Sequence edits to a minibinder against an HTH MarR-type domain-containing protein

The starting design was a 64-residue helical minibinder, modelled against an HTH MarR-type domain-containing protein.

Starting design: PNRDDARTIAEALFDVFLREFRRQQPDGSEGDLRAFLASRLKAIYGDDEFEYYRPVYEELVARI

Target: MFEHCLYFNTTALARAVEREWTAAYAPFGLTPPQGFVLRVVLRQPGVLNRELADTLGIARPTATRLVDGLIAKGLIERRPSAEDGREWNLFPTDAAQALAAPLQAASAKVARKLREHIGAEAFDETVKAIREVRTTLSD

The predicted pose of the binder on its target:
Amino acid sequence: MFEHCLYFNTTALARAVEREWTAAYAPFGLTPPQGFVLRVVLRQPGVLNRELADTLGIARPTATRLVDGLIAKGLIERRPSAEDGREWNLFPTDAAQALAAPLQAASAKVARKLREHIGAEAFDETVKAIREVRTTLSD
Amino acid sequence: PNRDDARTIAEALFDVFLREFRRQQPDGSEGDLRAFLASRLKAIYGDDEFEYYRPVYEELVARI
């Protein structure tokens, strides 16, 4: 019925893709948003909350809630910024560091599965098209 | 999630948690270690999912 509607197709696709990452991250006790927050902090130790939110394209309060959940799990810690008493640098804990390689492997496995199922060329073209549209709509 | 994924993750976390336990409780018993691990793993997984993974970490403790 809504096969030509951009909103319908992108939200339906997002739900389908989220199910794949939900399954992949469940063994870590992480939701997909939590897993992606953790992956940013692992790659950029010391990142600020506002930089994290910008990287992920989410609101700052949303980033704060996700970070709070990861702190409660013992995977992230906050340290005061030396330059600004109102901001915190975010660091991975030793437990989070231990999860870095398995977490990356879990995401890579999902990506490989989807690429094989959809077809390599179609997958690559779809991701590129979505990224370009998303960037245009954000500009 | 399958059992191989759970074991891989448990092994990665076990060394970290064992090291933390020994630092915090140098005279701690094996029972104290099991309680420490349960607390740390429940923080990650919650109570229900922790019980699903309990056999894996108990095997790791048994190897000490």
């Amino acid at each position: 019925m809504f096969e030509h509607c951009l909103y319908f197709n992108t939200t339906a696709l997002a739900r389908a893709v989220e199910r794949e990452w939900t399954a992949a991250y469940a063994p870590f006790g992480l939701t997909p948003p939590q897993g992606f927050v953790l992956r940013v902090v692992l790659r950029q130790p010391g990142v600020l909350n506002r930089e994290l939110a910008d990287t992920l394209g989410i609101a700052r309060p949303t980033a704060t809630r996700l970070v709070d959940g990861l702190i409660a799990k013992g995977l992230i810690e906050r340290r005061p910024s030396a330059e600004d008493g109102r901001e915190w640098n975010l660091f991975p804990t030793d437990a989070a560091q231990a999860l870095a390689a398995p977490l990356q492997a879990a995401s890579a496995k999902v990506a490989r599965k989807l690429r094989e199922h959809i077809g390599a060329e179609a997958f690559d073209e779809t991701v590129k098209a979505i990224r370009e549209v998303r960037t245009t709509l954000s500009d | 999630p399958n059992r191989d994924d759970a074991r891989t993750i448990a092994e990665a976390l076990f060394d970290v948690f064992l090291r933390e336990f020994r630092r915090q409780q140098p005279d701690g018993s094996e029972g104290d270690l099991r309680a420490f691990l349960a607390s740390r793993l429940k923080a990650i997984y919650g109570d229900d999912e922790f019980e699903y993974y309990r056999p894996v970490y108990e095997e790791l403790v048994a190897r000490i």

Along the binder's first helix, Asp5 rested on target Pro27, Ile9 on target Pro27 and Phe28, Leu13 on target Ala95 and Leu99, Val16 on target Asp94 and Ala95, and Phe17 on target Ala95. From its second helix, Ala43 and Ile44 met target Lys73, with Ile44 adding a backbone hydrogen bond. Binder Tyr45 covered target Pro27, Phe28 and Gly29 and hydrogen-bonded to the Pro27 backbone. All structures and binding outcomes here were computed, and none was measured.

(1) The T8I, A43P variant was predicted to enhance affinity and became the incumbent. Binder Thr8 had made no steady contact, whereas Ile8 reached the nonpolar ring of target Pro102. Binder Pro43 stayed against target Lys73, while Tyr45 lost its hold on target Pro27 and Phe28. The new hydrophobic contact may have helped, but neither edit was isolated.

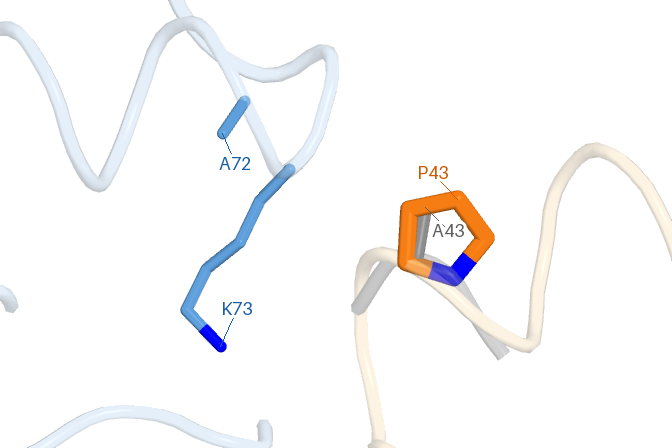
The A43P edit beside target Ala72 and Lys73, with the old side chain gray, the new one orange and target residues blue. These views use one predicted model apiece and draw its polar contacts as dashes; the text follows the consensus of the predictions, so the two can differ.

(2) Introducing I8Y and L13K greatly decreased predicted affinity, and the binder could not be placed reliably. Binder Leu13 had covered target Ala95 and Leu99, a nonpolar patch that probably suits a charge poorly. Tyrosine may also have been too bulky beside target Pro102.

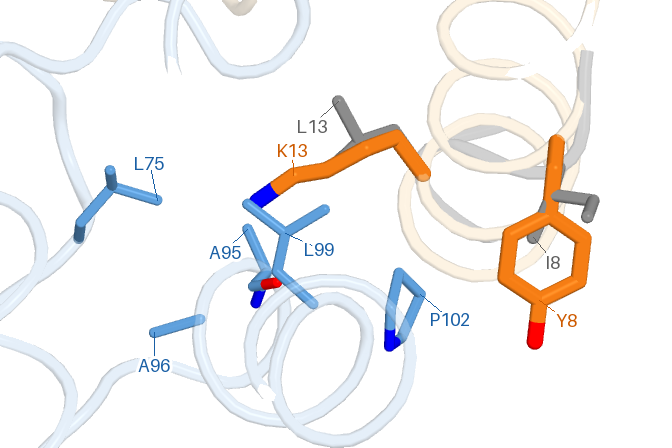
L13K and I8Y, laid onto the incumbent's pose, near target Ala95, Leu99 and Pro102.

(3) The P43I variant was modelled as a much weaker binder than the incumbent. Isoleucine lay against target Lys73 as proline had, and binder Tyr45 even regained its hydrogen bond to target Pro27 and its contact with Phe28. The contacts did not explain the loss.

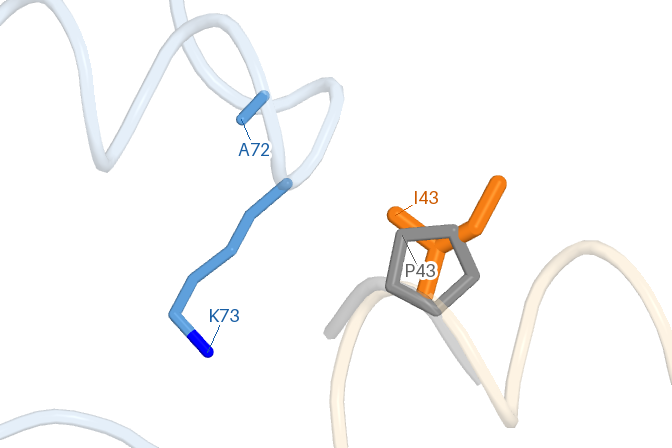
P43I beside target Ala72 and Lys73.

(4) Together, D5E and I44F were computed to be strongly affinity-reducing. In the incumbent, Asp5 formed a salt bridge with target Lys109, which the longer Glu5 only brushed. Binder Phe44 touched target Lys73 and Leu75, but the backbone hydrogen bond to Lys73 passed to binder Pro43. Either the lost ion pair or the larger ring could have been responsible.

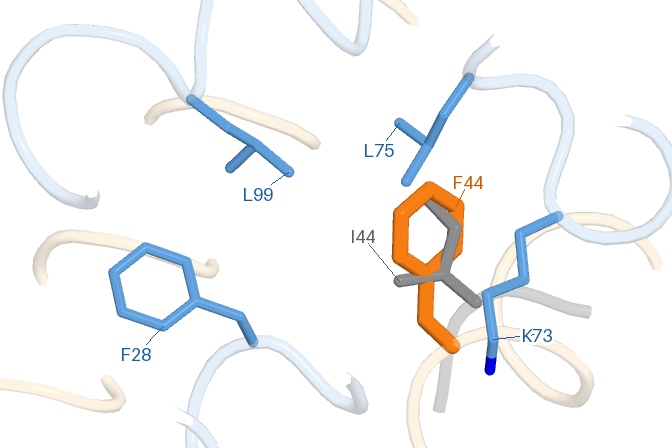
I44F among target Phe28, Lys73, Leu75 and Leu99.

(5) Introducing I44T and Y53F sharply lowered predicted affinity and left no dependable pose. Threonine offered less nonpolar surface where binder Ile44 had met target Lys73. Tyr53, in the binder's third helix, had only grazed target Ala26 and Pro27, although the loss of its hydroxyl may also have mattered.

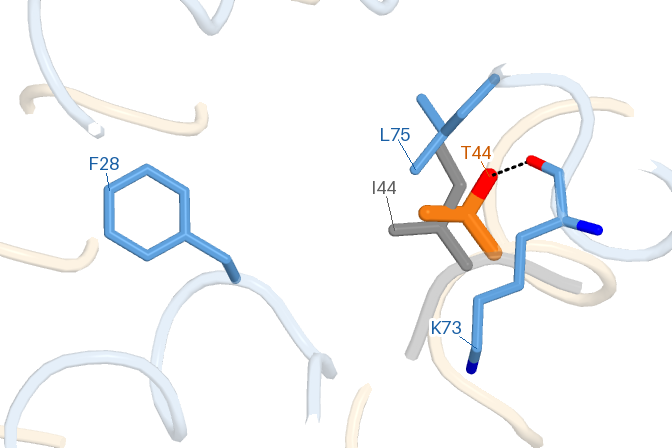
I44T near target Phe28, Lys73 and Leu75.

(6) The L13E, Y53F variant was expected to bind far more weakly than the incumbent, and its placement was uncertain. Binder Glu13 would bring a carboxylate to the nonpolar patch at target Ala95 and Leu99. Both charges had now fared poorly there, suggesting a need for a hydrophobic residue, though each came with a second edit.

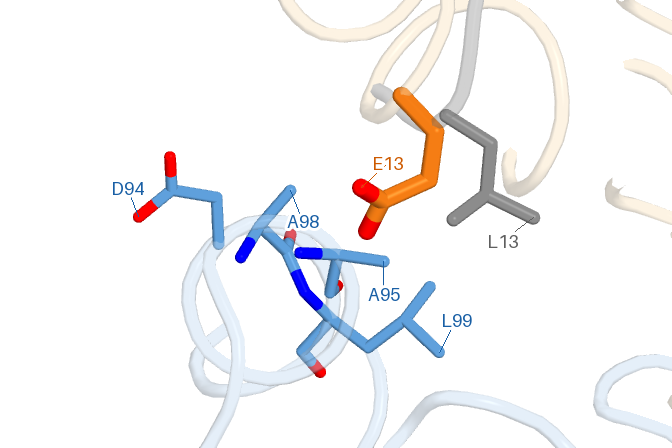
L13E, laid onto the incumbent's pose, near target Asp94, Ala95, Ala98 and Leu99.

(7) The V16R, P43E variant was predicted to reduce affinity severely. Binder Val16 had touched target Asp94, and Pro43 target Lys73, so each new charge might have found an opposite partner. No reliable complex emerged, however, and the earlier contacts did not show why.

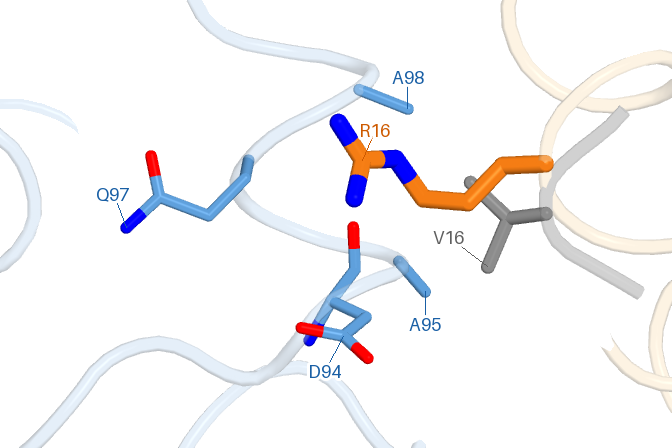
V16R near target Asp94, Ala95, Gln97 and Ala98.

(8) Introducing I9F greatly decreased computed affinity. Binder Ile9 had fitted against target Pro27 and Phe28, whereas the variant had no well-defined pose. Because phenylalanine is also hydrophobic, its size or shape was the likely difficulty.

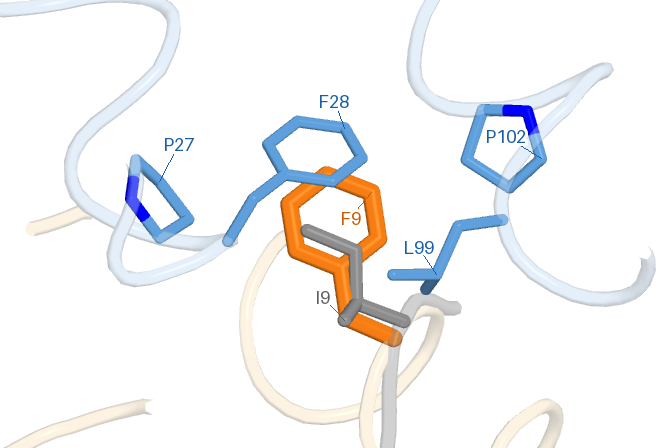
I9F among target Pro27, Phe28, Leu99 and Pro102.

(9) The I9V variant was predicted to be a stronger binder than the incumbent and replaced it. One carbon smaller, valine kept the contacts with target Pro27 and Phe28. Binder Tyr45 recovered its hydrogen bond to target Pro27 and met Gly29, while binder Pro1 lost contact with Pro27. The smaller side chain may have let the helices settle more comfortably.

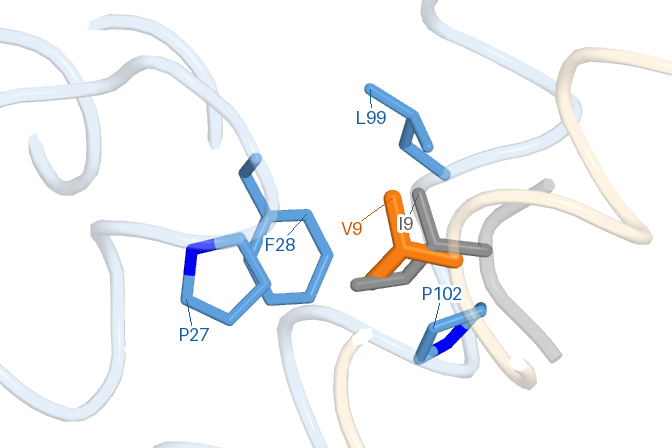
I9V among target Pro27, Phe28, Leu99 and Pro102.

(10) Y45S was modelled as a strongly affinity-reducing edit. Binder Tyr45 had hydrogen-bonded to the backbone of target Pro27 and rested on Gly29, and with serine the binder could not be positioned with confidence. Serine retained a hydroxyl but probably offered too little reach and nonpolar surface.

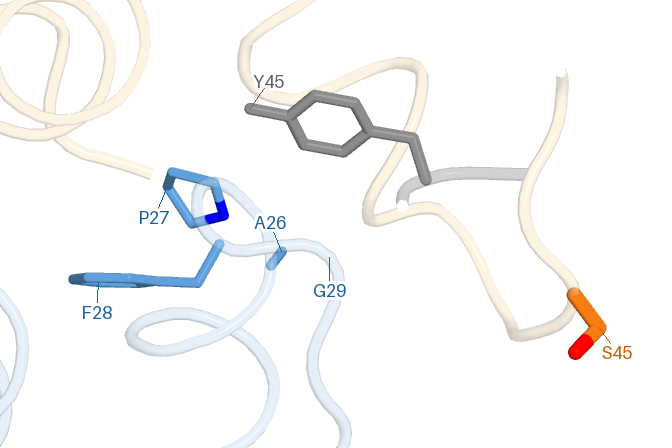
Y45S, laid onto the incumbent's pose, beside target Ala26, Pro27, Phe28 and Gly29.

(11) Introducing K42R and E49R left predicted affinity essentially unchanged, and neither edit was kept. Binder position 42 had no steady target contact with either side chain. Arg49 newly reached target Ala26 from the binder's third helix, but this contact apparently added little.

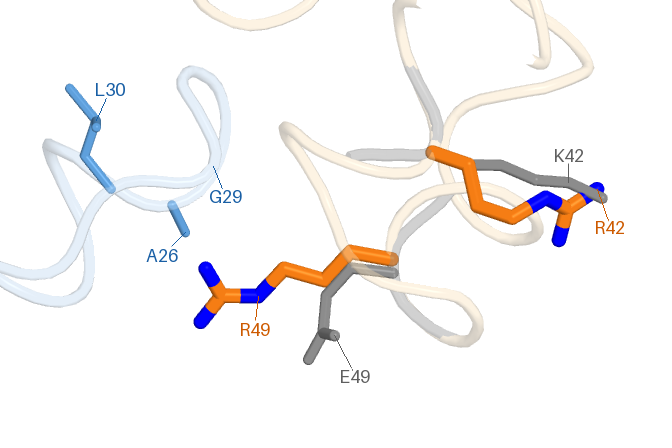
E49R and K42R with target Ala26, Gly29 and Leu30.

(12) The Y45V, Y57F variant was computed to bind more strongly than the incumbent and was carried forward. Binder Val45 only skimmed target Pro27, Phe28 and Gly29, and binder Tyr53 took over the hydrogen bond to the Pro27 backbone. Binder Pro1 also returned to Pro27. Position 57 made no steady target contact before or after, so any effect was presumably indirect, and the two edits could not be credited separately.

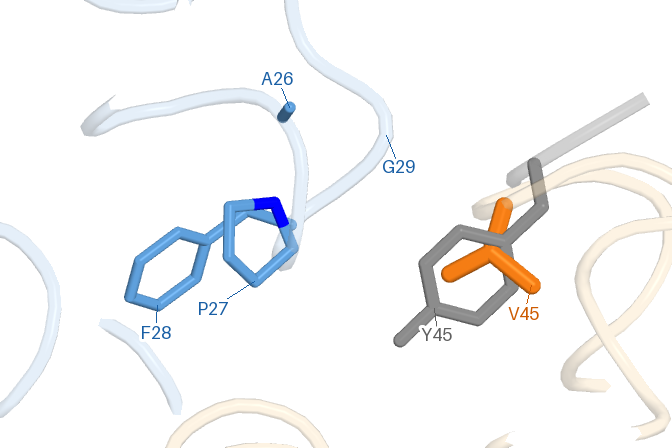
Y45V beside target Ala26, Pro27, Phe28 and Gly29.

(13) R40D was predicted to be a strongly affinity-reducing edit, with no trustworthy pose. Binder Arg40 had only lightly touched target Lys73, Gly74 and Ala95, so lost packing explained little. The charge reversal may have disturbed electrostatics at the interface or within the binder.

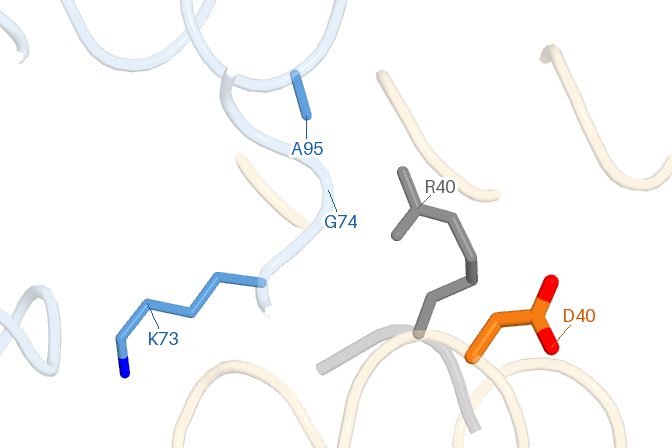
R40D, laid onto the incumbent's pose, near target Lys73, Gly74 and Ala95.

(14) Introducing R40K left modelled affinity about the same, and the incumbent stood. Binder Lys40 made no steady target contact, while Ile44 gained one with target Leu75. Taken with R40D, this suggested that charge mattered more here than any particular contact.

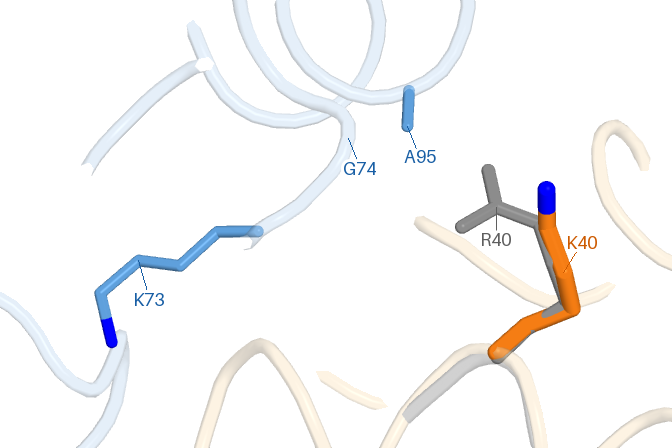
R40K near target Lys73, Gly74 and Ala95.

(15) The I8L, I44S variant was expected to be a far weaker binder than the incumbent and lacked a reliable pose. Leucine preserved the hydrophobic character facing target Pro102, whereas serine removed most of the side chain that had met target Lys73. I44S was therefore the likelier cause, though it was not tested alone.

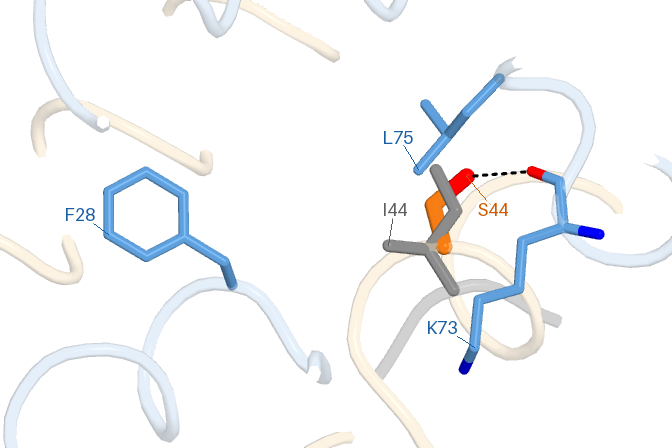
I44S near target Phe28, Lys73 and Leu75.

(16) The P1D, V45L variant was computed to reduce affinity greatly. Binder Pro1 had rested on target Pro27, but Asp1 merely brushed target Lys109, and binder Val9 also lost Pro27. Leu45 touched the target as lightly as valine had. Contacts gained with target Lys73, Ala95 and Ala98 apparently did not offset the thinner packing around Pro27.

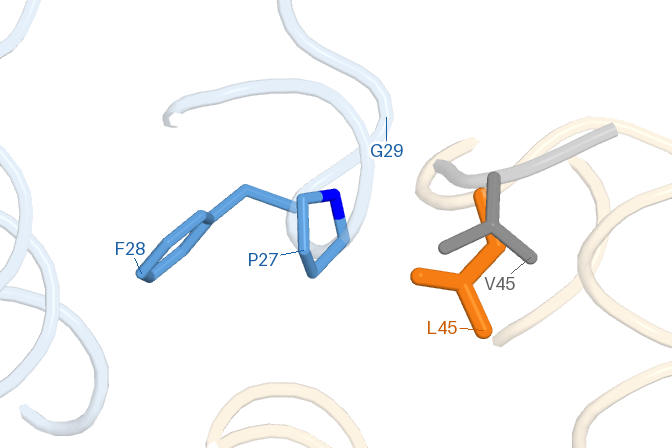
V45L beside target Pro27, Phe28 and Gly29.

(17) Introducing V16E decreased predicted affinity. Binder Val16 had lain against target Asp94 and Ala95. Glu16 kept only Asp94 and brought two negative charges close together, which probably caused repulsion. Binder Ile8 also lost target Pro102.

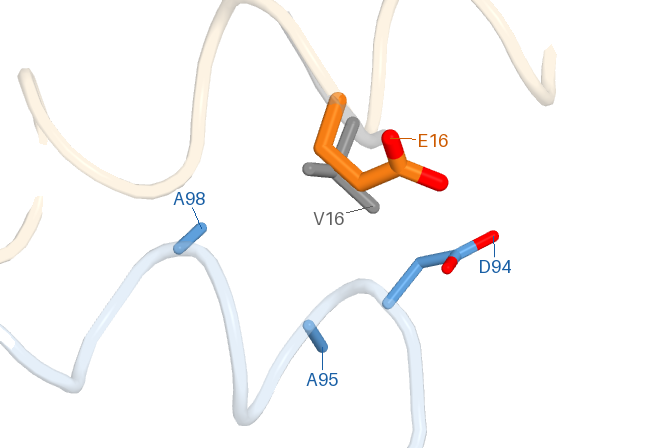
V16E near target Asp94, Ala95 and Ala98.

(18) The P43A, V45Y variant was modelled as a weaker binder than the incumbent. Both edits restored starting residues. Binder Ala43, like proline, only grazed target Ala72 and Lys73, while Tyr45 regained its original hydrogen bond and packing. However, binder Pro1 and Val9 lost target Pro27 and Ile8 lost target Pro102, suggesting a cost to the seating of the first helix.

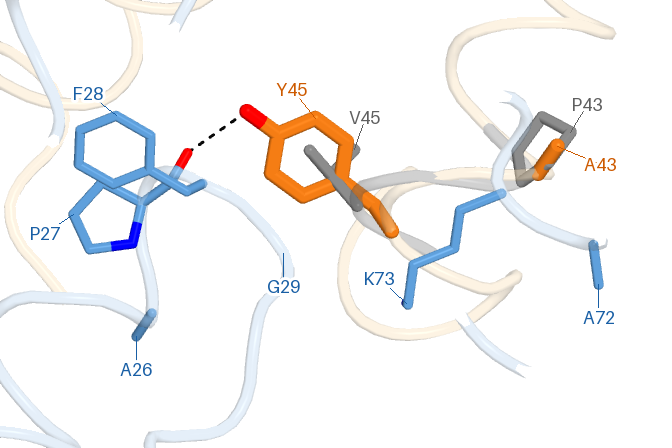
V45Y and P43A with target Pro27, Phe28, Gly29, Ala72 and Lys73.

(19) The V9L, Y53R variant was predicted to be strongly affinity-reducing. Binder Leu9 kept target Phe28 but exchanged Pro27 for Leu99, while Arg53 preserved the hydrogen bond to target Pro27. Binder Pro1 lost its contact, and binder Glu20 came close to the like-charged target Asp94. A shifted first helix was a plausible explanation, but either edit could have contributed.

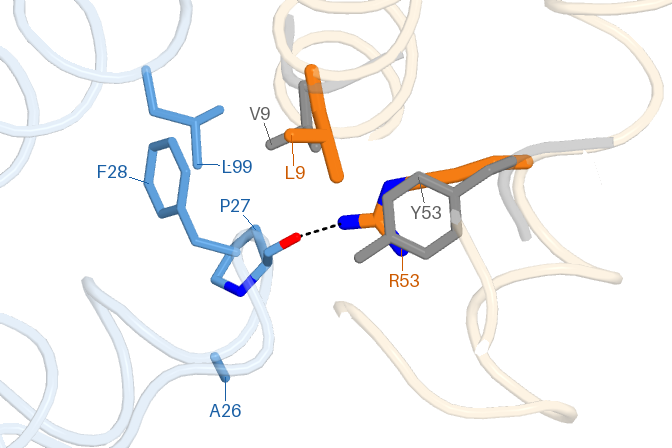
V9L and Y53R with target Ala26, Pro27, Phe28 and Leu99.

The best design overall was variant 12, which carried T8I, I9V, A43P, Y45V and Y57F. It was predicted to bind far better than the starting design, with a confidently modelled interface.

Final design: PNRDDARIVAEALFDVFLREFRRQQPDGSEGDLRAFLASRLKPIVGDDEFEYYRPVFEELVARI

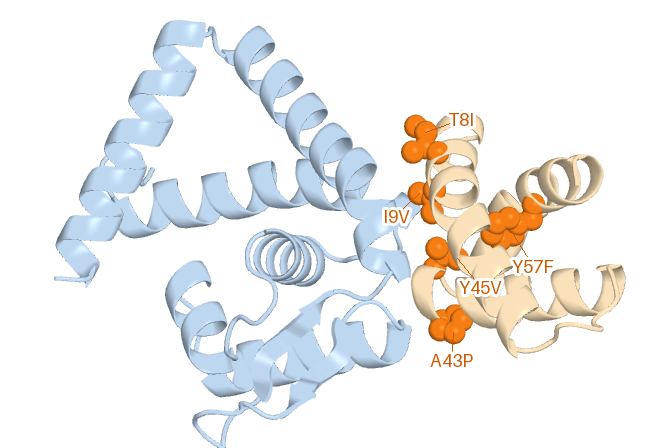
The final complex, with the target pale blue, the binder pale orange and side chains that differ from the start as orange spheres.

The predictions favored a nonpolar face on the binder's first helix, with Ile8 on target Pro102, a compact Val9 on target Pro27 and Phe28, Leu13 on target Ala95 and Leu99, and Val16 on target Asp94 and Ala95. Target Pro27 was a focal point, also receiving packing from binder Pro1 and Asp5 and a hydrogen bond to its backbone from binder Tyr53. In the binder's second helix, they favored Ile44, with its packing and backbone hydrogen bond to target Lys73, along with proline at 43, a positive charge at 40, and valine at 45 when paired with Phe57.

They disfavored an aromatic ring at binder position 9, acidic residues at 16 and 40, isoleucine at 43 and serine at 45. With less certainty, because the edits came in pairs, they also argued against leucine at 9, either charge at 13, arginine at 16, and small polar or aromatic side chains at 44.